Designing a minibinder for an LprI-like protein

A glutamate sits beside a patch of tyrosine, leucine and proline on the helical surface of the target, the lysozyme inhibitor LprI-like N-terminal domain-containing protein from Agrobacterium bohemicum. A 64-residue minibinder lays its first helix across this site. All structures and binding effects here are a computer model's presumably sensible guesses, and none has been measured.

Target sequence: MMILALVCPAGAANAQGVCGDAANQRAINECYGTLYKQADSQLQATYDSLRKKLTPEAATRLRDAQRAWVAYKENWCALQSSTVENGSMYPSVLAQCLTQLTNEQLERLTYQNTCVEDVDCWPKR

Starting binder: MLSSDSSSDGLYIYVEIVIIRVRERKGRDATLEDAKEELSEYYPGLSDSDIEDLKKLLEYYFEL

A model of the two together, with the target as the first chain:
């Protein structure tokens, strides 16, 4: 009987998170807030770059979709963090939720920003 | 060499917290002035300097 190769998934590596070594809850909150700002800044840069490449009609549709997505992100993460919304952990829990959604949206826009000669590429100038 | 550090990066999450709270009260018609009023509420751990930085970040947010 042999347990040969039990490898835990790498996806669980963020259970403590990159901010787990911070000295106190204020520092944890600020650390996750910084990670959120970094993700948001990358998304904004990718969005701005993509808008410049798109035809005017597609750029307008992207702006409208992105505005709707911002509202969705905020509402969803307000719900996901609601059980701690009055506690000291709230900023970190909210920031982690927002970062996850922001990275998912960043992946979508990054694909389109580098997309060439694929049926899924959005119309470009 | 670029100056790498502003302590305000960690404060960016409070922009979202303010926006969430204001929309809870005002819906989609929330304004910058509503957000600045929300900052008058108690936010534990934030100094007066932090509050002033947040007002600047809110101004940027509403210019989008």
């Amino acid at each position: 009987m042999m347990i040969l190769a039990l490898v835990c998934p790498a996806g669980a590596a963020n259970a403590q998170g990159v901010c787990g070594d911070a000295a106190n809850q204020r520092a944890i909150n600020e650390c996750y807030g910084t990670l959120y700002k970094q993700a948001d800044s990358q998304l904004q840069a990718t969005y701005d770059s993509l808008r410049k490449k798109l035809t005017p009609e597609a750029a307008t549709r992207l702006r409208d979709a992105q505005r709707a997505w911002v509202a969705y992100k905020e509402n969803w993460c307000a719900l996901q963090s609601s059980t701690v919304e009055n506690g000291s952990m709230y900023p970190s829990v909210l920031a982690q939720c927002l970062t996850q959604l922001t990275n998912e949206q960043l992946e979508r826009l990054t694909y389109q920003n580098t997309c060439v000669e694929d049926v899924d590429c959005w119309p470009k100038r | 060499m670029l100056s790498s550090d502003s302590s305000s990066d960690g404060l960016y999450i409070y922009v979202e917290i303010v926006i969430i709270r204001v929309r809870e009260r005002k819906g989609r018609d929330a304004t910058l002035e509503d957000a600045k009023e929300e900052l008058s509420e108690y936010y534990p751990g934030l100094s007066d300097s932090d509050i002033e930085d947040l007002k600047k970040l809110l101004e940027y947010y509403f210019e989008l």

Each step edits the incumbent, the best design so far, and is compared with it. Edits always refer to binder residues.

Q: What do I13M and I20M do? Both isoleucines lie in the first helix, I13 against target G33, P91, L94 and A95, and I20 against target A78 and L94.

A: They are predicted to destabilize the complex greatly. The binder shifts, M13 trades target P91 for Y36, and M20 trades target A78 for E74. Hydrogen bonds to target T34 and Y36 disappear. Flexible methionine probably seats the helix less well than compact, branched isoleucine.

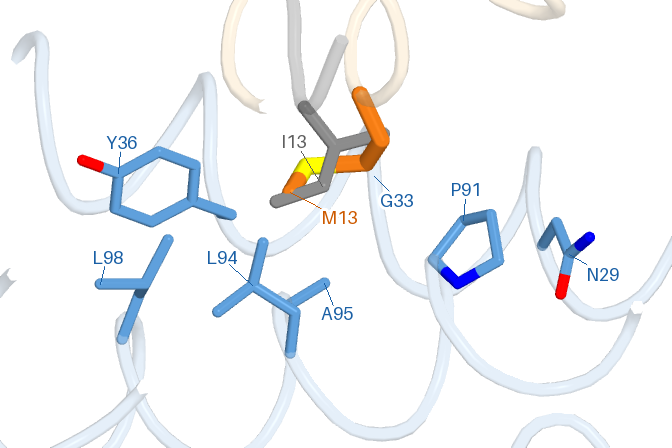
I13M near target G33, Y36, P91 and L94, with the old side chain gray, the new one orange and target residues blue. These views use one predicted model apiece and draw its polar contacts as dashes; the text counts only contacts that most of the models share.

Q: What about S7D, Y60N and L64R? S7 and Y60 have no lasting target contact, and the terminal L64 only grazes target R67.

A: The trio is predicted to stabilize the complex and joins the incumbent. D7 and N60 stay clear of the target, while R64 forms a salt bridge with target D40 and a hydrogen bond to Q44. Arginine plausibly suits this polar edge better than leucine, though its share of the gain is not isolated.

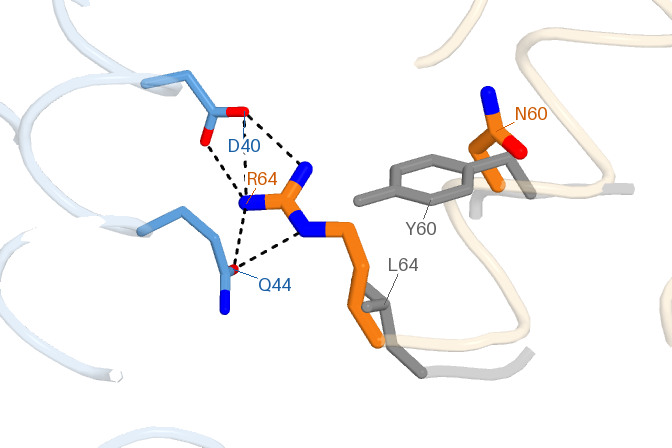
L64R and Y60N with target D40 and Q44.

Q: How do I13F, E16K and Y61K fare? I13 fills the hydrophobic patch. E16 hydrogen-bonds to target Y36, pairs with K73 and lies against E74 and L98. Y61, in the third helix, hydrogen-bonds to target E74.

A: The predicted destabilization is large, and the binder cannot be placed reliably. Without trustworthy contacts, crowding by phenylalanine and lost hydrogen bonds are only guesses.

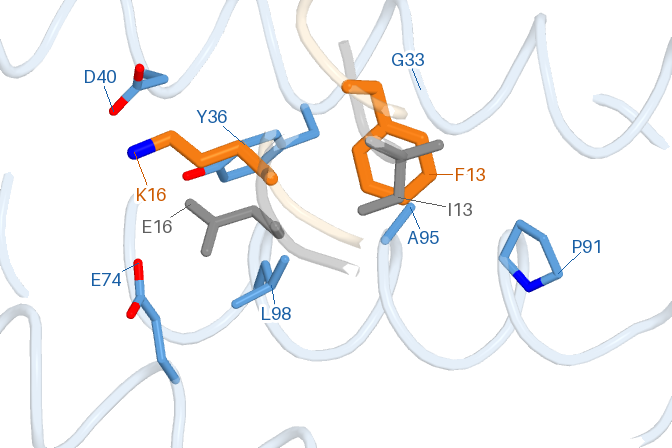
I13F and E16K with target G33, Y36, E74 and P91.

Q: What follows from Y12R and I17V? Y12 rests on target Y36, K37 and D40 and hydrogen-bonds to D40, while I17 covers target Y90 and P91.

A: These edits are predicted to destabilize the complex severely, leaving its arrangement uncertain. Arginine may be a poor substitute for a ring beside positive target K37, and valine offers less hydrophobic surface.

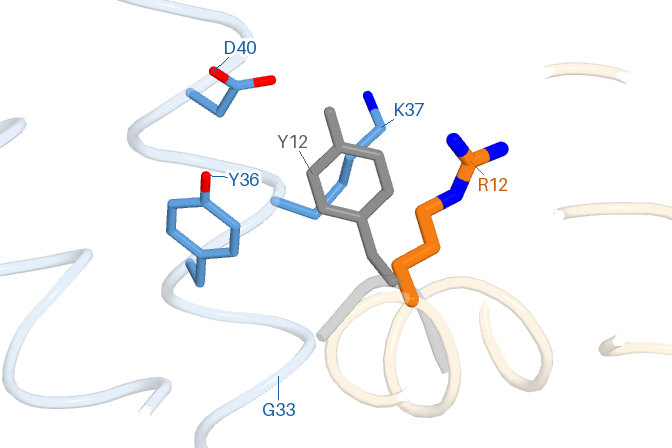
Y12R with target Y36, K37 and D40.

Q: And E16F, I19K and I20L? E16 bonds with target Y36 and K73, I19 brushes target E74, and I20 touches target A78 and L94.

A: A large destabilization is predicted. F16 meets target E74, L94 and L98 but loses the polar bonds. K19 makes no stable contact, L20 keeps only target A78, and binder Y61 loses its bond to target E74. Added hydrophobic bulk apparently cannot repay these losses.

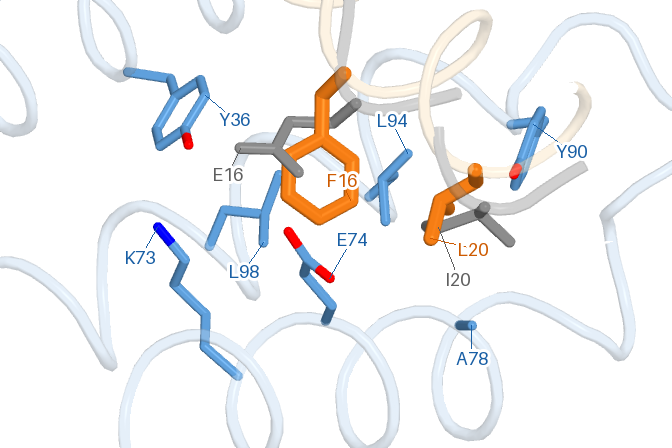
E16F and I20L with target Y36, E74, A78 and L94.

Q: What happens with E16M, R23K and D50T? Each old residue makes a salt bridge: E16 with target K73, R23 with target E74, and D50, in the third helix, with target R26.

A: The set is predicted to destabilize the complex. K23 keeps its bridge, but T50 lets go. M16 lies against target Y36, E74 and L98 without polar bonds, and binder Y61 loses its hydrogen bond. The missing polar links are a likely cost.

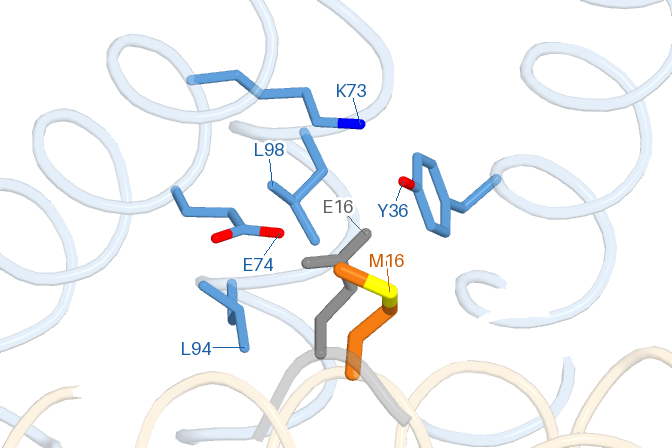
E16M with target Y36, K73, E74 and L98.

Q: What comes of G10A, I17L and K56A? The backbone of G10 hydrogen-bonds to target T34, I17 touches target Y90 and P91, and K56 has no regular partner.

A: Together they are predicted to destabilize the complex greatly. A10 touches target E30 and loses the T34 bond, L17 adds target L94, and A56 remains free. Even a methyl group at position 10 may hinder the close approach that glycine allows.

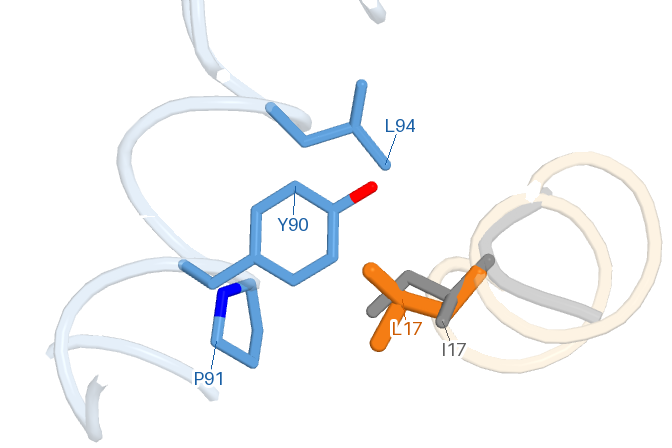
I17L with target Y90, P91 and L94.

Q: How about D9T, Y12F and R64P? D9 lies against target T34 and K37, Y12 hydrogen-bonds to target D40, and R64 bonds with target D40 and Q44.

A: The model predicts a large destabilization. T9 keeps its neighbors, but F12 has no hydroxyl for target D40, and P64 disengages. Binder E16 also loses its bridge to target K73. Leaving target D40 without these partners probably contributes.

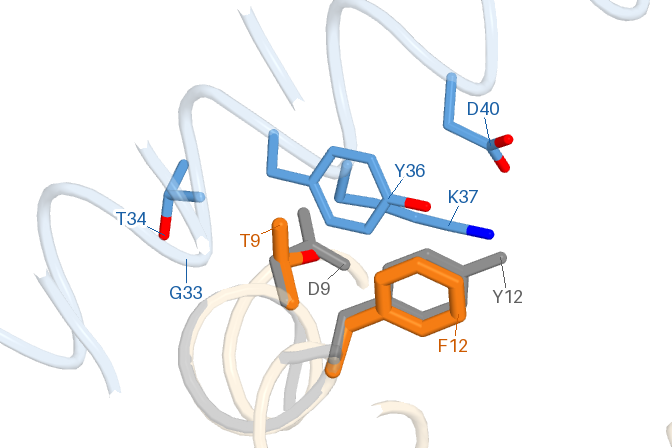
Y12F and D9T with target T34, Y36, K37 and D40.

Q: What do R23K and L57Y bring? R23 pairs with target E74, while L57, in the third helix, has no lasting target contact.

A: They are predicted to stabilize the complex, and both enter the incumbent. K23 preserves the bridge and Y57 reaches target K37. Binder L11 now touches target E30, and binder R64 gains a backbone hydrogen bond with target R67. Tyrosine may help by covering the lysine's hydrocarbon stem, although neither edit is tested alone.

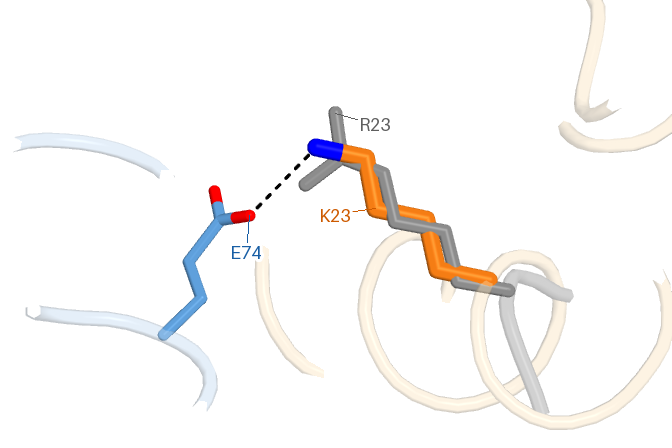
R23K with target E74.

Q: What is the effect of E16R, K23R and Y61F? E16 hydrogen-bonds to target Y36 and sits near the like-charged E74. K23 pairs with target E74, and Y61 hydrogen-bonds to it while touching V70.

A: The complex is predicted to be strongly destabilized. R16 and R23 both bridge to target E74, but position 16 loses target L98 and the Y36 hydrogen bond. F61 and binder Y57 lose contact. Matching charges seemingly cannot replace the earlier fit.

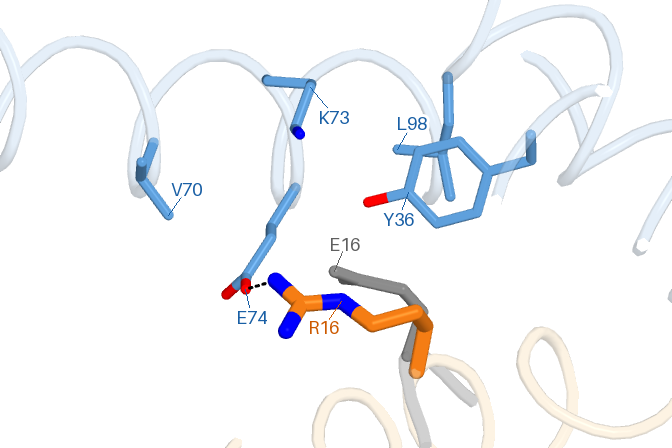
E16R with target Y36, K73, E74 and L98.

Q: What of E16D, R21L and E24D, all in the first helix? E16 reaches target Y36 and L98, R21 skims target E85 and Y90, and E24 lies near target E85.

A: The predicted destabilization is large, with no dependable placement of the binder. Aspartate keeps the charge at position 16 but may be too short to reach target Y36, and R21L could also matter.

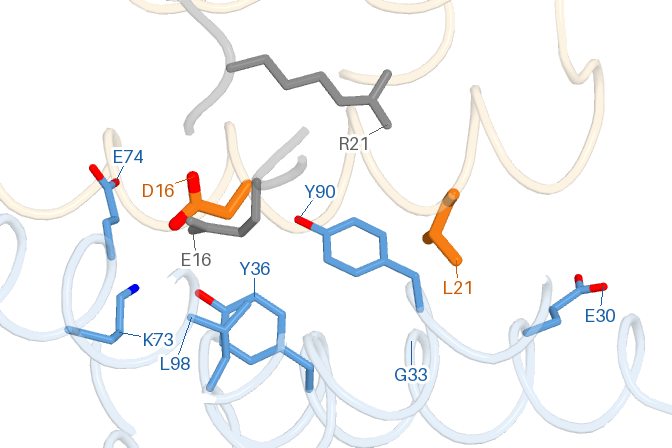
E16D and R21L with target Y36, E74, Y90 and L98.

Q: Where do E16L, I17V, Y61R and R64Q lead? E16 bonds to target Y36, I17 covers target Y90, P91 and L94, Y61 bonds to target E74, and R64 engages target D40, Q44 and R67.

A: They are predicted to destabilize the complex. The binder shifts, L16 merely touches target Y36, and V17 loses target L94. R61 takes over target D40, Q44 and R67, and Q64 makes a backbone hydrogen bond with target Y47. These new links at the edge probably fail to offset a looser center.

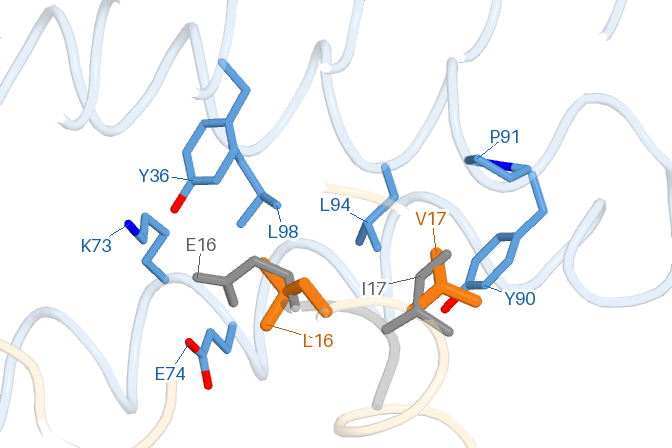
E16L and I17V with target Y36, Y90, P91 and L94.

Q: How do Y12R, I20R and R64K turn out? Y12 and R64 both bond to target D40, and I20 rests on target A78 and L94.

A: They are predicted to destabilize the complex severely, and no reliable binding arrangement emerges. Losing the ring at position 12 and putting a charge on the hydrophobic patch are both plausible causes.

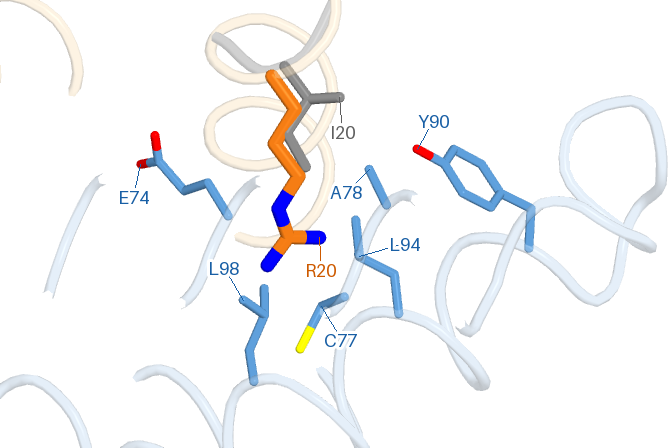
I20R, with the variant overlaid on the earlier design's pose, near target E74, A78 and L94.

Q: What changes with E24K, R28P, E41K and I51K? E24 sits near the like-charged target E85. R28 in a loop, E41 in the second helix and I51 in the third have no regular target partners.

A: This set is predicted to stabilize the complex and is carried forward. K24 only brushes target E85, and the other three stay clear. Binder D9 gains a salt bridge with target K37, and binder I20 trades target A78 for E74. Relief of charge repulsion may help, as may effects on the binder's own fold.

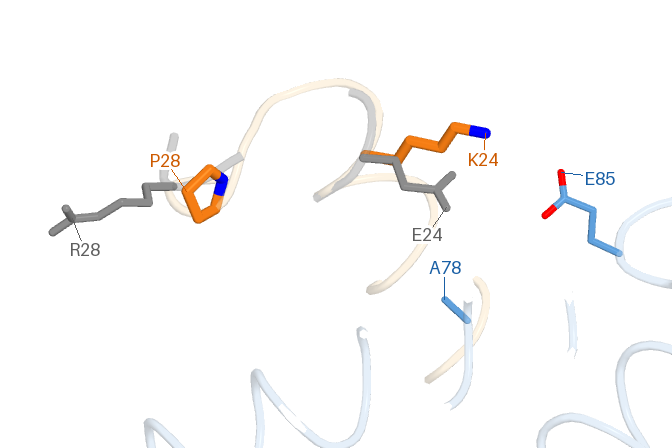
E24K and R28P with target A78 and E85.

Q: What about K23R, Y61K and R64T? K23 and Y61 both bond to target E74, while R64 now touches target Q44 and has a backbone hydrogen bond with R67.

A: Destabilization is predicted. R23 keeps its bridge, but K61 leaves target E74 for D40, close to the positive K73, and T64 only skims target R67. The new bridge apparently does not repay the lost tyrosine and arginine contacts.

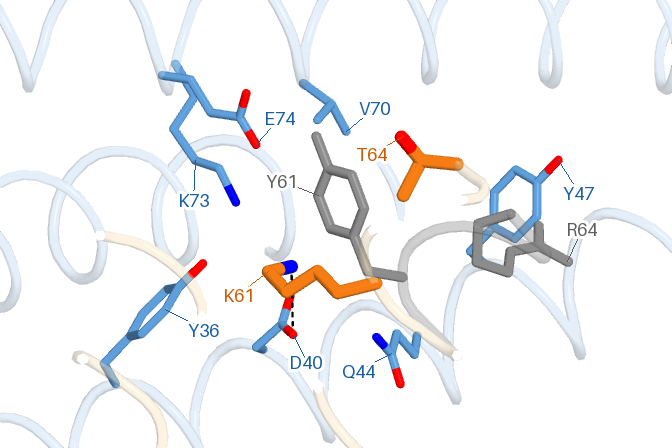
Y61K and R64T with target D40, Q44, K73 and E74.

Q: And Y61D with R64Q? Y61 contacts target V70 and E74, and R64 contacts target Q44 and R67.

A: The pair is predicted to destabilize the complex. D61 has no stable partner, and Q64 only grazes target Q44, R67 and V70. A short, negative side chain seems ill-suited to replace a ring that donates a hydrogen bond to glutamate.

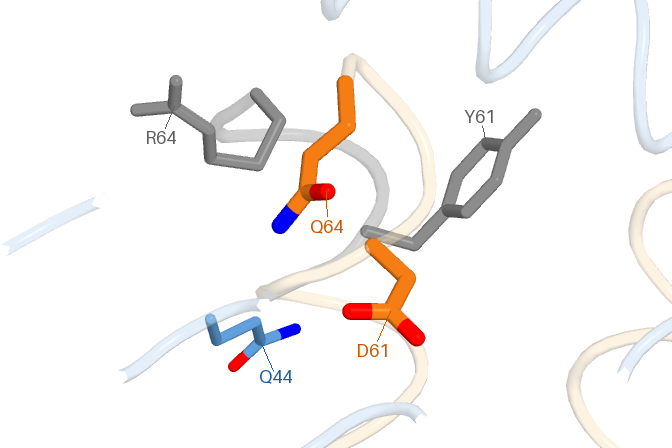
R64Q and Y61D near target Q44, with the old binder overlaid on the new pose.

Q: What results from D9E, E16Q, I17A and R21Y? D9 pairs with target K37, E16 bonds to target Y36, I17 covers target Y90, P91 and L94, and R21 skims target E85 and Y90.

A: These edits are predicted to destabilize the complex. Q16 hydrogen-bonds to both target Y36 and E74, but E9 loses the salt bridge, A17 hardly reaches the patch, and Y21 has no lasting contact. Those losses could mask any benefit from glutamine.

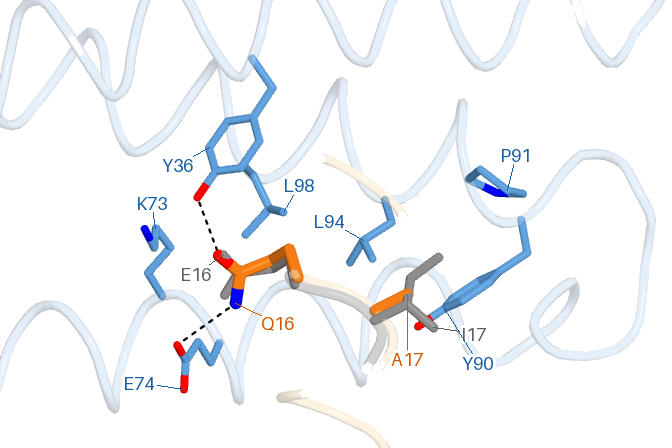
E16Q and I17A with target Y36, E74, Y90 and L94.

Q: How do G10L, Y12D and I13L fare? G10 bonds to target T34, Y12 rests on target Y36, K37 and D40, and I13 meets target G33, P91, L94 and A95.

A: A large destabilization is predicted. The binder shifts, L10 presses on target R26, N29 and E30, D12 keeps only a salt bridge to target K37, and L13 loses target L94. Bulk at position 10 may lever the helix out of place.

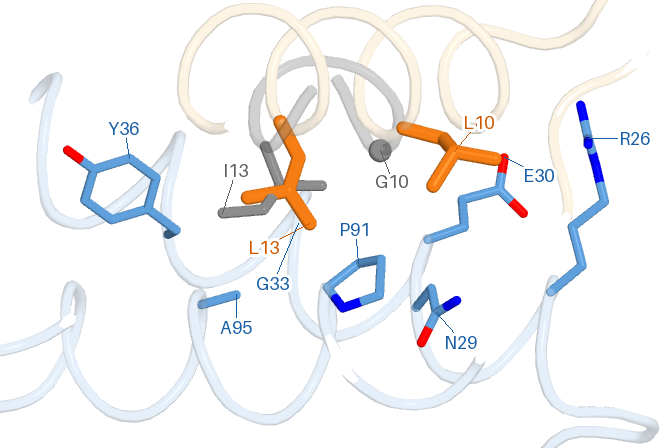
I13L and G10L with target R26, N29, E30, G33 and P91.

Q: What do I17L and Y61D do? I17 lies on target Y90, P91 and L94, and Y61 contacts target V70 and E74.

A: They are predicted to destabilize the complex. L17 loses target P91, D61 disengages, and binder R64 loses target Q44 and R67. Removing the tyrosine may loosen the binder's tail, though I17L could share the cost.

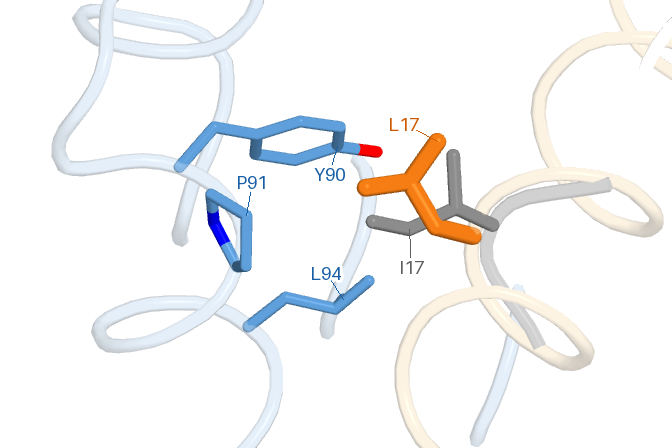
I17L with target Y90, P91 and L94.

The best design overall carries S7D, R23K, E24K, R28P, E41K, I51K, L57Y, Y60N and L64R. Its modelled interface is confident, and its complex is predicted to be far more stable than the starting one.

Final binder: MLSSDSDSDGLYIYVEIVIIRVKKRKGPDATLEDAKEELSKYYPGLSDSDKEDLKKYLENYFER

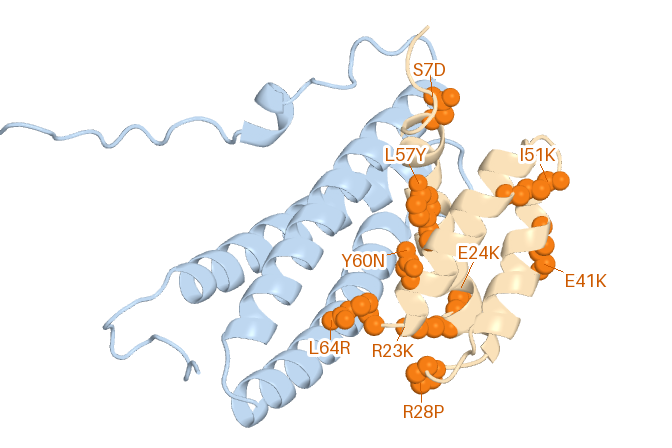
The final complex, with the target pale blue, the binder pale orange and side chains that differ from the start as orange spheres.

Because the edits come in groups, lessons about single positions are inferences. At the center, the predictions favor isoleucines at binder positions 13, 17 and 20, covering the patch around target Y90, P91 and L94. They also favor glycine at 10 against target T34, tyrosine at 12 for target Y36, K37 and D40, and glutamate at 16 to reach target Y36, despite nearby E74.

Around the rim, they favor a positive residue at binder position 23 and tyrosine at 61 for target E74, aspartate at 9 and tyrosine at 57 for target K37, and arginine at 64 near target Q44 and R67. They argue against an acid at 24 beside target E85, bulk at 10, resized or charged replacements for the isoleucines, and giving up the tyrosine hydrogen bonds for new salt bridges.